# Mutations in a nanobody against a bacterial DUF433 domain-containing protein

Target, a bacterial DUF433 domain-containing protein: MEDLLNRITLNPDICHGKPTIRNKRYTVDLILDLLTSGMTEQEILEDYPALEREDIFACLAYAARLTRTKTYIKTA

Starting nanobody, numbered sequentially along the chain: EVQLVESGGGLVQPGRSLTLSCAASGFSIIDKELGWYRQAPGKQRELVAAIVRTNLFDADSVKGRFTISRDNAKNSIYLQMNSLRPEDTALYYCAAYDRILRKRYWGQGTQVTVSS

Here is the predicted structure of the unmutated complex.
């Protein structure tokens, strides 16, 4: 888990300081949106060949960590 | 009878701009992953720009020069190509990903040639 999170970078000079992958121009939210749009891991890696399988899991780990550190509750 | 039809390709001089269009029929682009790909002779096809929900992506090879957009009312996708270079010469394809069929649909491509 923490080894995966080391792949997530916060660099103010890259993508306006959004969370990115290994200081590349791939944002965490881009990767999460690809997954939720239905693309498989293999399809993502084919379109974005600079990425690795562990980068996709790093994005998931980062999102999971955010849900544990802060909770935003909407009325049901 | 899903169709994607690209248009707007041609011969242009280096440094000039070109707008590619892609008309979709048989499906709505609203809920699809949309992309422009290119393939130069002897090279692998590469993604150059994409719309992924609200995210706009452009590849490092075209960073800051190409902009993908869409017009939902016309069911159409566009690629604005600025500051064109000879290495941008390629066959350009519009694509849409259908998650229900787990299938990417492709157009037939439109040729862009950047030469003096």
């Amino acid at each position: 888990m923490e080894d995966l999170l080391n792949r997530i970078t916060l660099n103010p000079d890259i993508c306006h300081g959004k969370p990115t992958i290994r200081n590349k121009r791939y944002t965490v939210d881009l990767i999460l949106d690809l997954l939720t749009s239905g693309m498989t891991e293999q399809e993502i890696l084919e379109d974005y060949p600079a990425l690795e399988r562990e980068d996709i899991f790093a994005c998931l780990a980062y999102a999971a960590r955010l849900t544990r550190t802060k909770t935003y509750i909407k009325t049901a | 009878e899903v169709q994607l039809v690209e248009s707007g390709g041609g011969l242009v001089q280096p440094g000039r701009s070109l707008t590619l269009s892609c008309a979709a029929s048989g499906f709505s682009i609203i809920d699809k992953e949309l992309g422009w790909y290119r393939q130069a002779p002897g090279k692998q096809r590469e993604l150059v720009a994409a719309i992924v929900r609200t995210n706009l992506f452009d590849a490092d090879s075209v960073k800051g020069r190409f902009t993908i957009s869409r017009d939902n009312a016309k069911n159409s996708i566009y690629l604005q190509m600025n500051s064109l270079r000879p290495e941008d010469t390629a066959l350009y394809y519009c694509a849409a990903y259908d998650r229900i069929l787990r299938k990417r649909y492709w157009g037939q491509g439109t040729q862009v040639t950047v030469s003096s």

All structures and binding effects described here were predicted by computer, not measured in a laboratory.

1. The first round combined A59Y/Y97K. Binder Ala59 in CDR2 only grazed target Arg25, while Tyr97 in CDR3 lay against target Met39 and hydrogen-bonded to the Gly38 backbone. The pair was predicted to weaken binding greatly relative to the start. No reliable complex emerged, so the contacts could not explain the loss or assign it to either mutation.

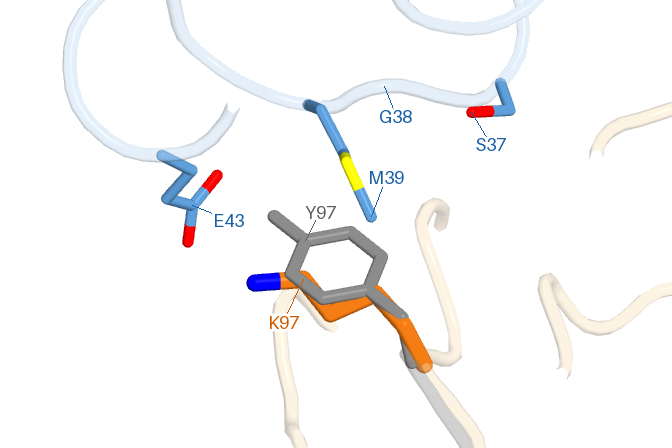
Y97K overlaid on the starting pose near target Ser37, Gly38, Met39 and Glu43, with the old side chain gray, the new one orange and target residues blue. Only one of the repeated predictions is pictured each time, with dashes for its possible hydrogen bonds; some don't hold up in repeat predictions, and the text doesn't count them.

2. V52W/R99Q changed a CDR2 valine nestled against the target's helical Leu30, Asp33 and Leu34, and a CDR3 arginine touching target Ser37. This variant badly underperformed the start in silico and could not be placed with confidence. Tryptophan may have been too bulky against the helix, although its effect was not isolated.

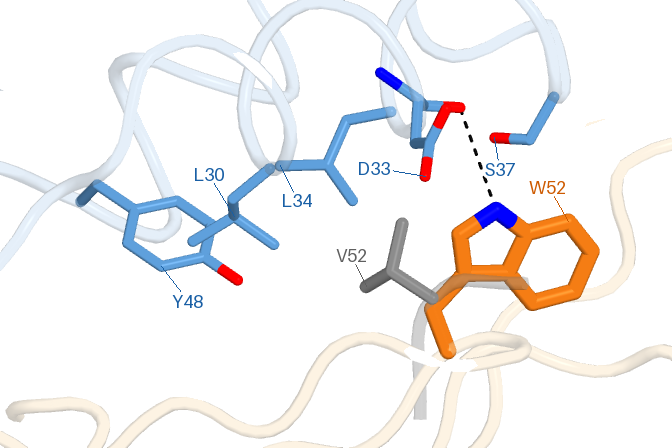
V52W beside target Leu30, Asp33, Leu34, Ser37 and Tyr48.

3. V52F/N55K replaced the same valine along with binder Asn55, which touched target Leu30 and hydrogen-bonded to Asp33. The result was expected to be a far weaker binder than the start. Its pose was uncertain too; crowding by phenylalanine and loss of the asparagine's hydrogen bond were both plausible causes.

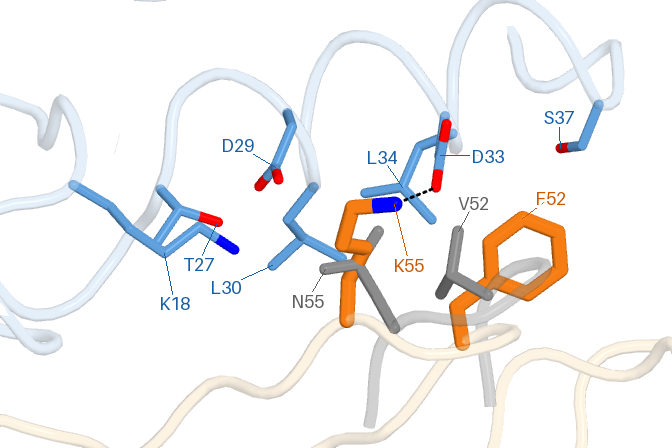
V52F/N55K with target Lys18, Thr27, Asp29, Leu30, Asp33, Leu34 and Ser37.

4. E33N shortened and neutralized a CDR1 glutamate resting against target Ser37. The mutation was predicted to strengthen binding, and the variant became the current lead. Binder Asn33 now hydrogen-bonded to that serine, and shedding a negative charge probably also suited this acidic face of the target.

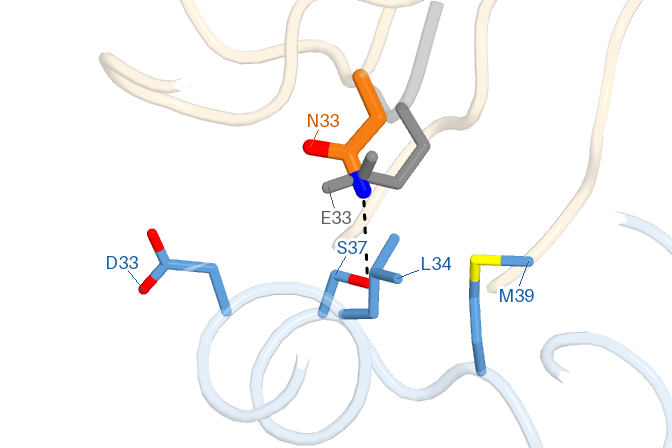
E33N among target Asp33, Leu34, Ser37 and Met39.

5. Y97D/I100S altered CDR3, where Tyr97 leaned on target Met39 and Ile100 had no consistent partner. The variant outperformed the current lead in silico, and both mutations were carried forward. Binder Asp97 scarcely reached target Met39 and Ser100 made no lasting contact, so their own interactions did not explain the gain.

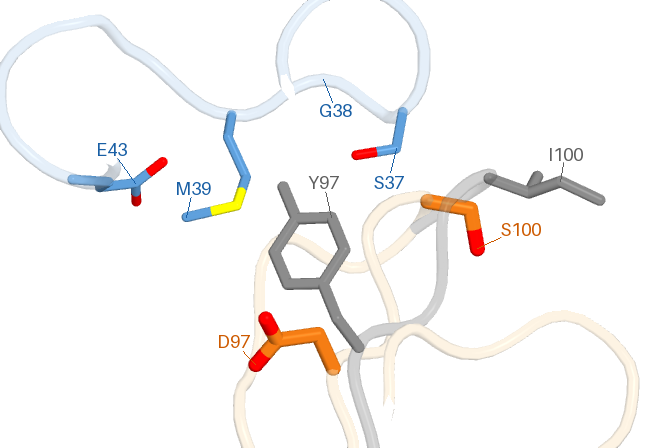
Y97D/I100S near target Ser37, Gly38, Met39 and Glu43.

6. N33Y/R99P came next. Binder Asn33 hydrogen-bonded to target Ser37, while Arg99 by now touched target Ser37 and Met39, bonded to the Gly38 backbone and formed a salt bridge with Glu43. The pair was expected to reduce affinity sharply. Tyr33 reached target Leu34 and Met39 and hydrogen-bonded to Asp47 and Tyr48, but Pro99 kept only the Ser37 contact. Proline may have distorted CDR3, or the tyrosine may have fitted only with strain.

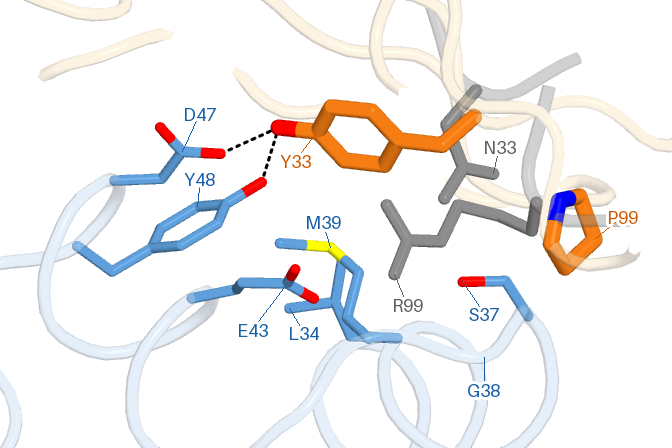
N33Y/R99P with target Leu34, Ser37, Gly38, Met39, Glu43, Asp47 and Tyr48.

7. N33D/R104H replaced the asparagine bonded to target Ser37 and the CDR3 arginine salt-bridged to target Asp47. Binding was predicted to weaken greatly, and no dependable pose was found. Adding an acid while removing a positive charge probably made the binder a poor match for this acidic surface.

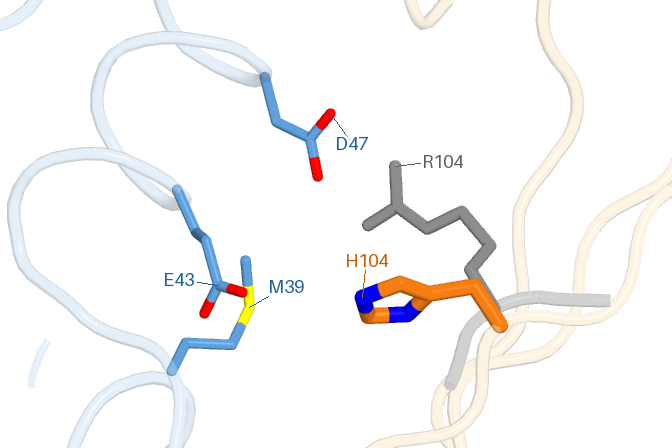
R104H overlaid on the current lead's pose, near target Met39, Glu43 and Asp47.

8. D97I exchanged a binder aspartate that only brushed target Met39 for a branched hydrophobic residue. In silico it underperformed the current lead by a wide margin. Ile97 settled against Met39, but binder Phe57 lost contact with target Leu30, suggesting that closer packing here shifted the nanobody elsewhere.

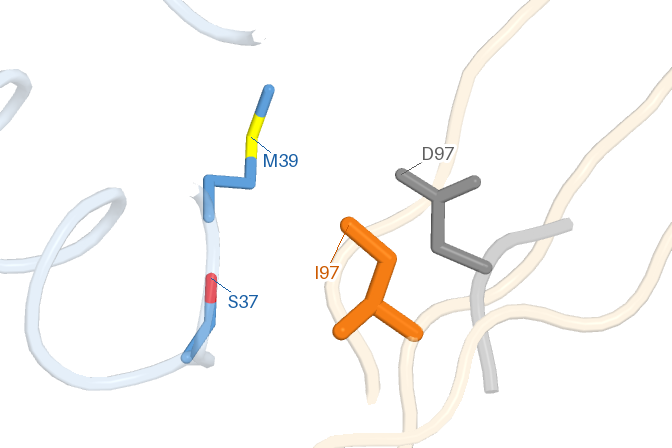
D97I beside target Ser37 and Met39.

9. N33Y/R104F put aromatic rings in place of the binder's hydrogen-bond partner for target Ser37 and its salt-bridge partner for target Asp47. A much weaker binder was expected, and the complex could not be modelled reliably. Both positions had now fared poorly more than once, but always in double mutants that left their separate shares unclear.

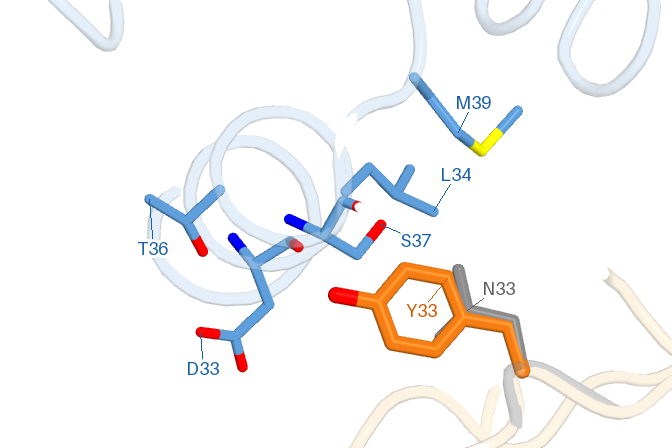
N33Y overlaid on the current lead's pose, near target Asp33, Leu34, Thr36, Ser37 and Met39.

10. R99G removed the binder side chain that engaged target Ser37, Gly38, Met39 and Glu43. Predicted binding was essentially unchanged, and the current lead stayed. Gly99 formed a backbone-to-backbone hydrogen bond with target Met39, while binder Leu101 gained contact with target Glu43 and Glu46 and a backbone hydrogen bond to Glu43. These gains plausibly offset the missing arginine.

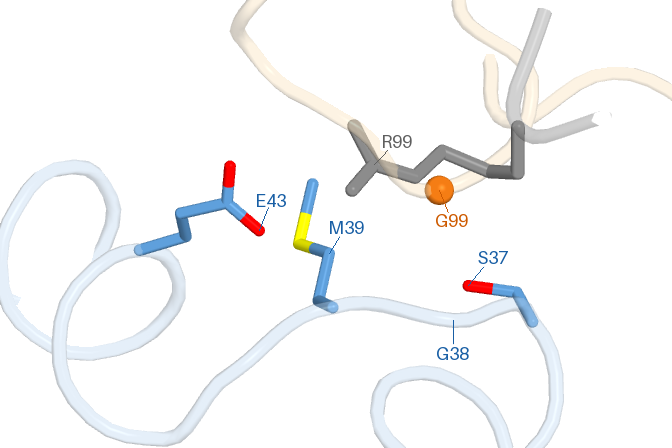
R99G near target Ser37, Gly38, Met39 and Glu43.

11. I30S/R99T changed binder Ile30, a CDR1 residue with no persistent target contact, and the same arginine spanning target Ser37 to Met39 and Glu43. The pair was expected to enhance affinity and gave the new current lead. Thr99 hydrogen-bonded to the target's Ser37 backbone and fitted against Ser37, Gly38 and Met39, while Ser30 stayed out of contact and binder Asp97 came near the like-charged target Asp47. Threonine's snug fit was the likelier contributor, though it was never tested alone.

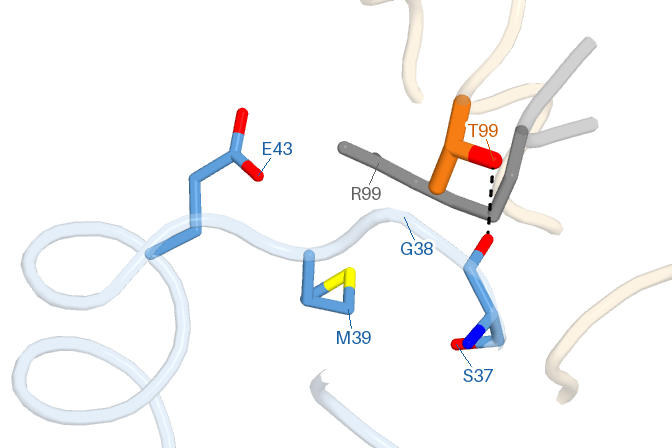
R99T alongside target Ser37, Gly38, Met39 and Glu43.

12. V52L lengthened the binder valine seated on target Leu30, Asp33 and Leu34. It was predicted to weaken binding. Leu52 retained only Leu34, and binder Arg53, Asn55 and Thr99 lost their packing against target Asp33, Asp29 and Met39, respectively. Even one extra carbon seemed to disturb the fit, consistent with the earlier aromatic variants.

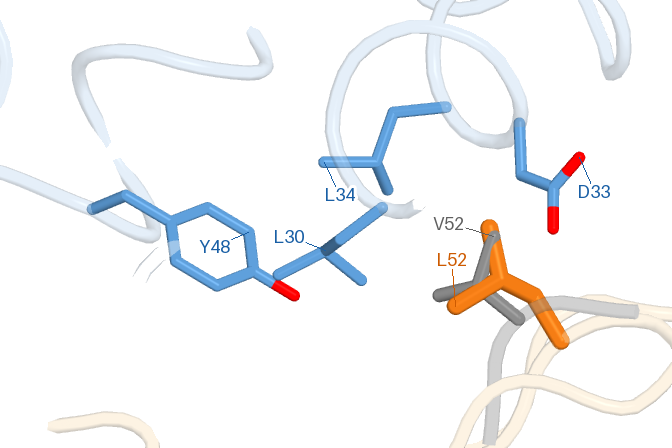
V52L beside target Leu30, Asp33, Leu34 and Tyr48.

13. N55L swapped the binder amide that touched target Asp29 and Leu30 and hydrogen-bonded to Asp33 for a similarly sized hydrocarbon. The variant underperformed in silico. Leu55 touched the same residues without the hydrogen bond, and binder Thr99 lost target Met39. This acidic stretch of helix apparently preferred a polar partner.

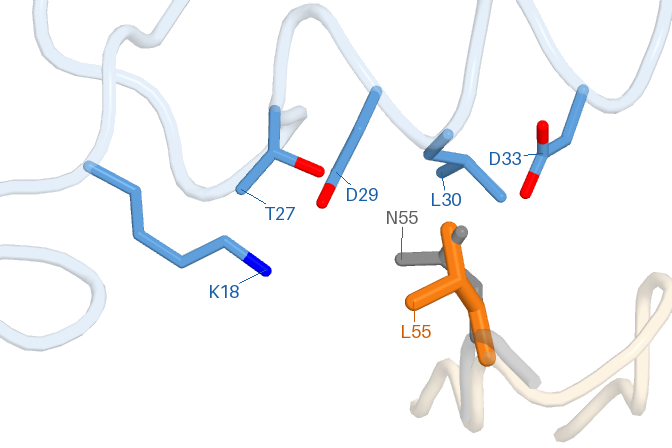
N55L with target Lys18, Thr27, Asp29, Leu30 and Asp33.

14. N55F/F57I changed that asparagine, bonded to target Asp33, together with binder Phe57, whose ring lay against target Tyr26, Leu30 and Tyr48. The combination was expected to reduce affinity severely. Phe55 kept the helix contacts but no hydrogen bond, Ile57 reached only Leu30, and binder Thr99 slipped off target Gly38 and Met39. Losing the aromatic packing probably compounded the polar loss.

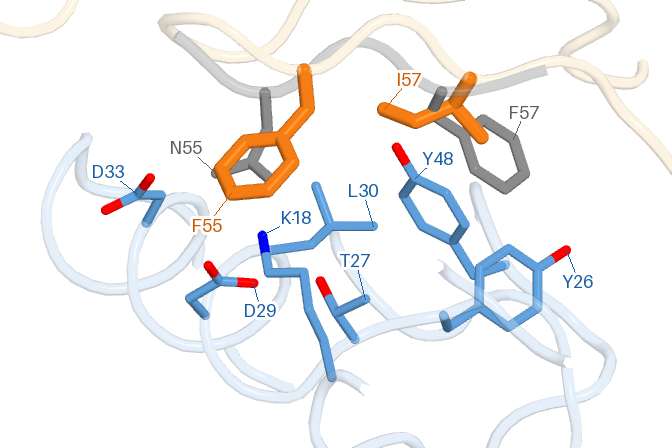
N55F/F57I among target Lys18, Tyr26, Thr27, Asp29, Leu30, Asp33 and Tyr48.

15. D58S neutralized a CDR2 aspartate that held target Arg25 through a salt bridge and a backbone hydrogen bond. The variant was expected to be a weaker binder. Ser58 had no stable contact, and binder Arg53 lost its salt bridge to target Asp33, suggesting that the aspartate helped anchor CDR2 as a whole.

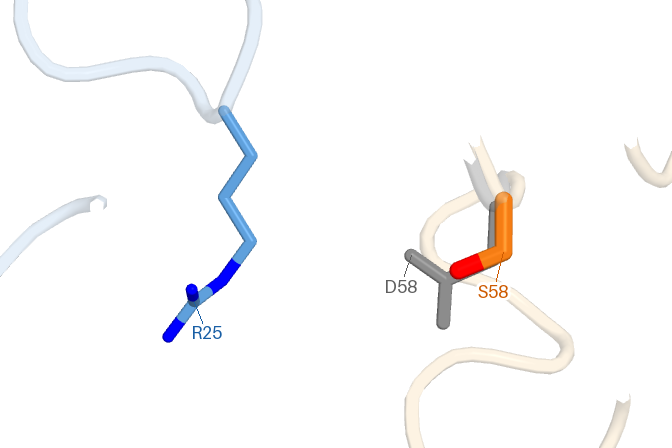
D58S near target Arg25.

16. R53K/D97G replaced binder Arg53, which packed and salt-bridged with target Asp33 and hydrogen-bonded to the Thr36 side chain and backbone, and binder Asp97, which sat near target Asp47. The pair underperformed heavily in silico. Lys53 merely touched Asp33, and Gly97 had no regular partner. Binder Leu47 gained contact with target Asp47 and binder Asn55 bonded to target Thr27, but Asn55 lost target Asp29, Phe57 lost target Leu30, and Thr99 lost its bond to target Ser37. Lysine probably could not reproduce arginine's branched bonding, and glycine may have loosened CDR3.

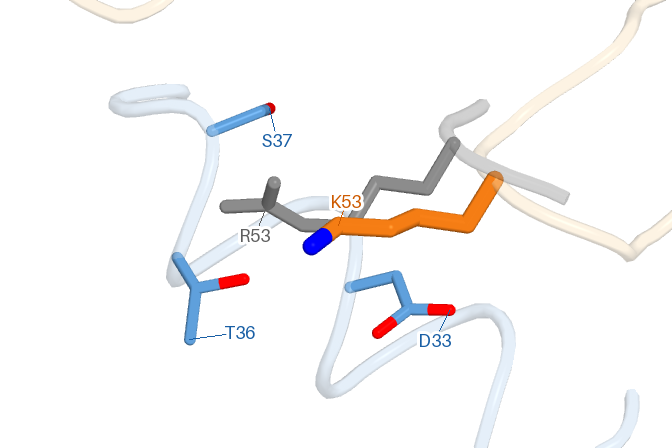
R53K beside target Asp33, Thr36 and Ser37.

17. D58L/T99S altered the binder aspartate paired with target Arg25 and the threonine fitted against target Ser37, Gly38 and Met39. These mutations were predicted to weaken binding. Leu58 kept the backbone hydrogen bond but not the salt bridge, and Ser99 only touched Ser37. Those losses apparently outweighed any relief from binder Asp97 moving away from target Asp47.

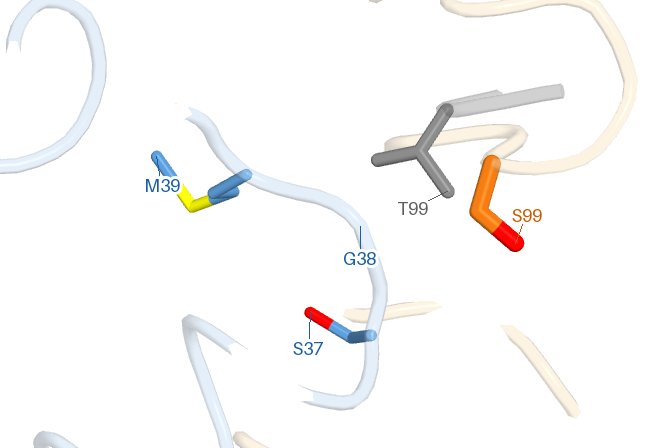
T99S near target Ser37, Gly38 and Met39.

The best design overall came from round 11. It carried I30S/E33N/Y97D/R99T/I100S, had a confidently modelled interface and was expected to be a far stronger binder than the start.

Its sequence: EVQLVESGGGLVQPGRSLTLSCAASGFSISDKNLGWYRQAPGKQRELVAAIVRTNLFDADSVKGRFTISRDNAKNSIYLQMNSLRPEDTALYYCAADDTSLRKRYWGQGTQVTVSS

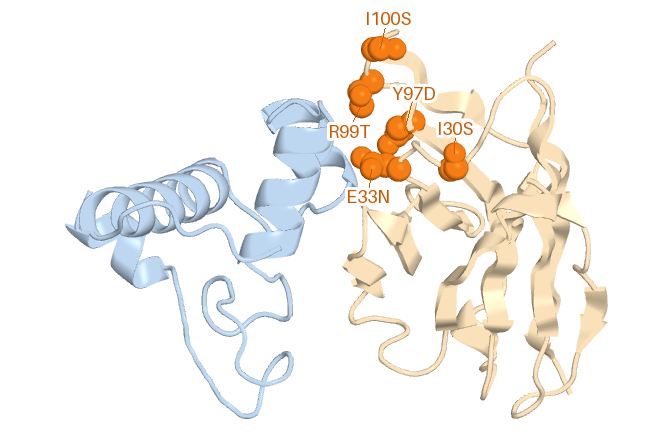
The final complex, with the target pale blue, the binder pale orange and side chains that differ from the start as orange spheres.

The predictions favored a CDR2 closely matched to the target's helix and adjoining loop: a compact valine at binder position 52, Arg53 and Asn55 as polar partners for target Asp33, an aromatic ring at 57 against target Tyr26 and Tyr48, and acids at 58 and 60 facing target Arg25. Elsewhere they favored a small neutral amide at binder position 33 for target Ser37, with binder Tyr37 and Arg104 engaging target Asp47. Threonine at 99 fitted the target's Ser37 to Met39 stretch, although glycine did about as well as arginine there, and position 97 strongly preferred aspartate to isoleucine.

They disfavored extra bulk at binder position 52, hydrophobic residues at 55 and loss of the charge at 58. Replacing binder Arg53, Phe57 or Arg104, or placing tyrosine or aspartate at 33, also looked costly, though that evidence came only from paired mutations.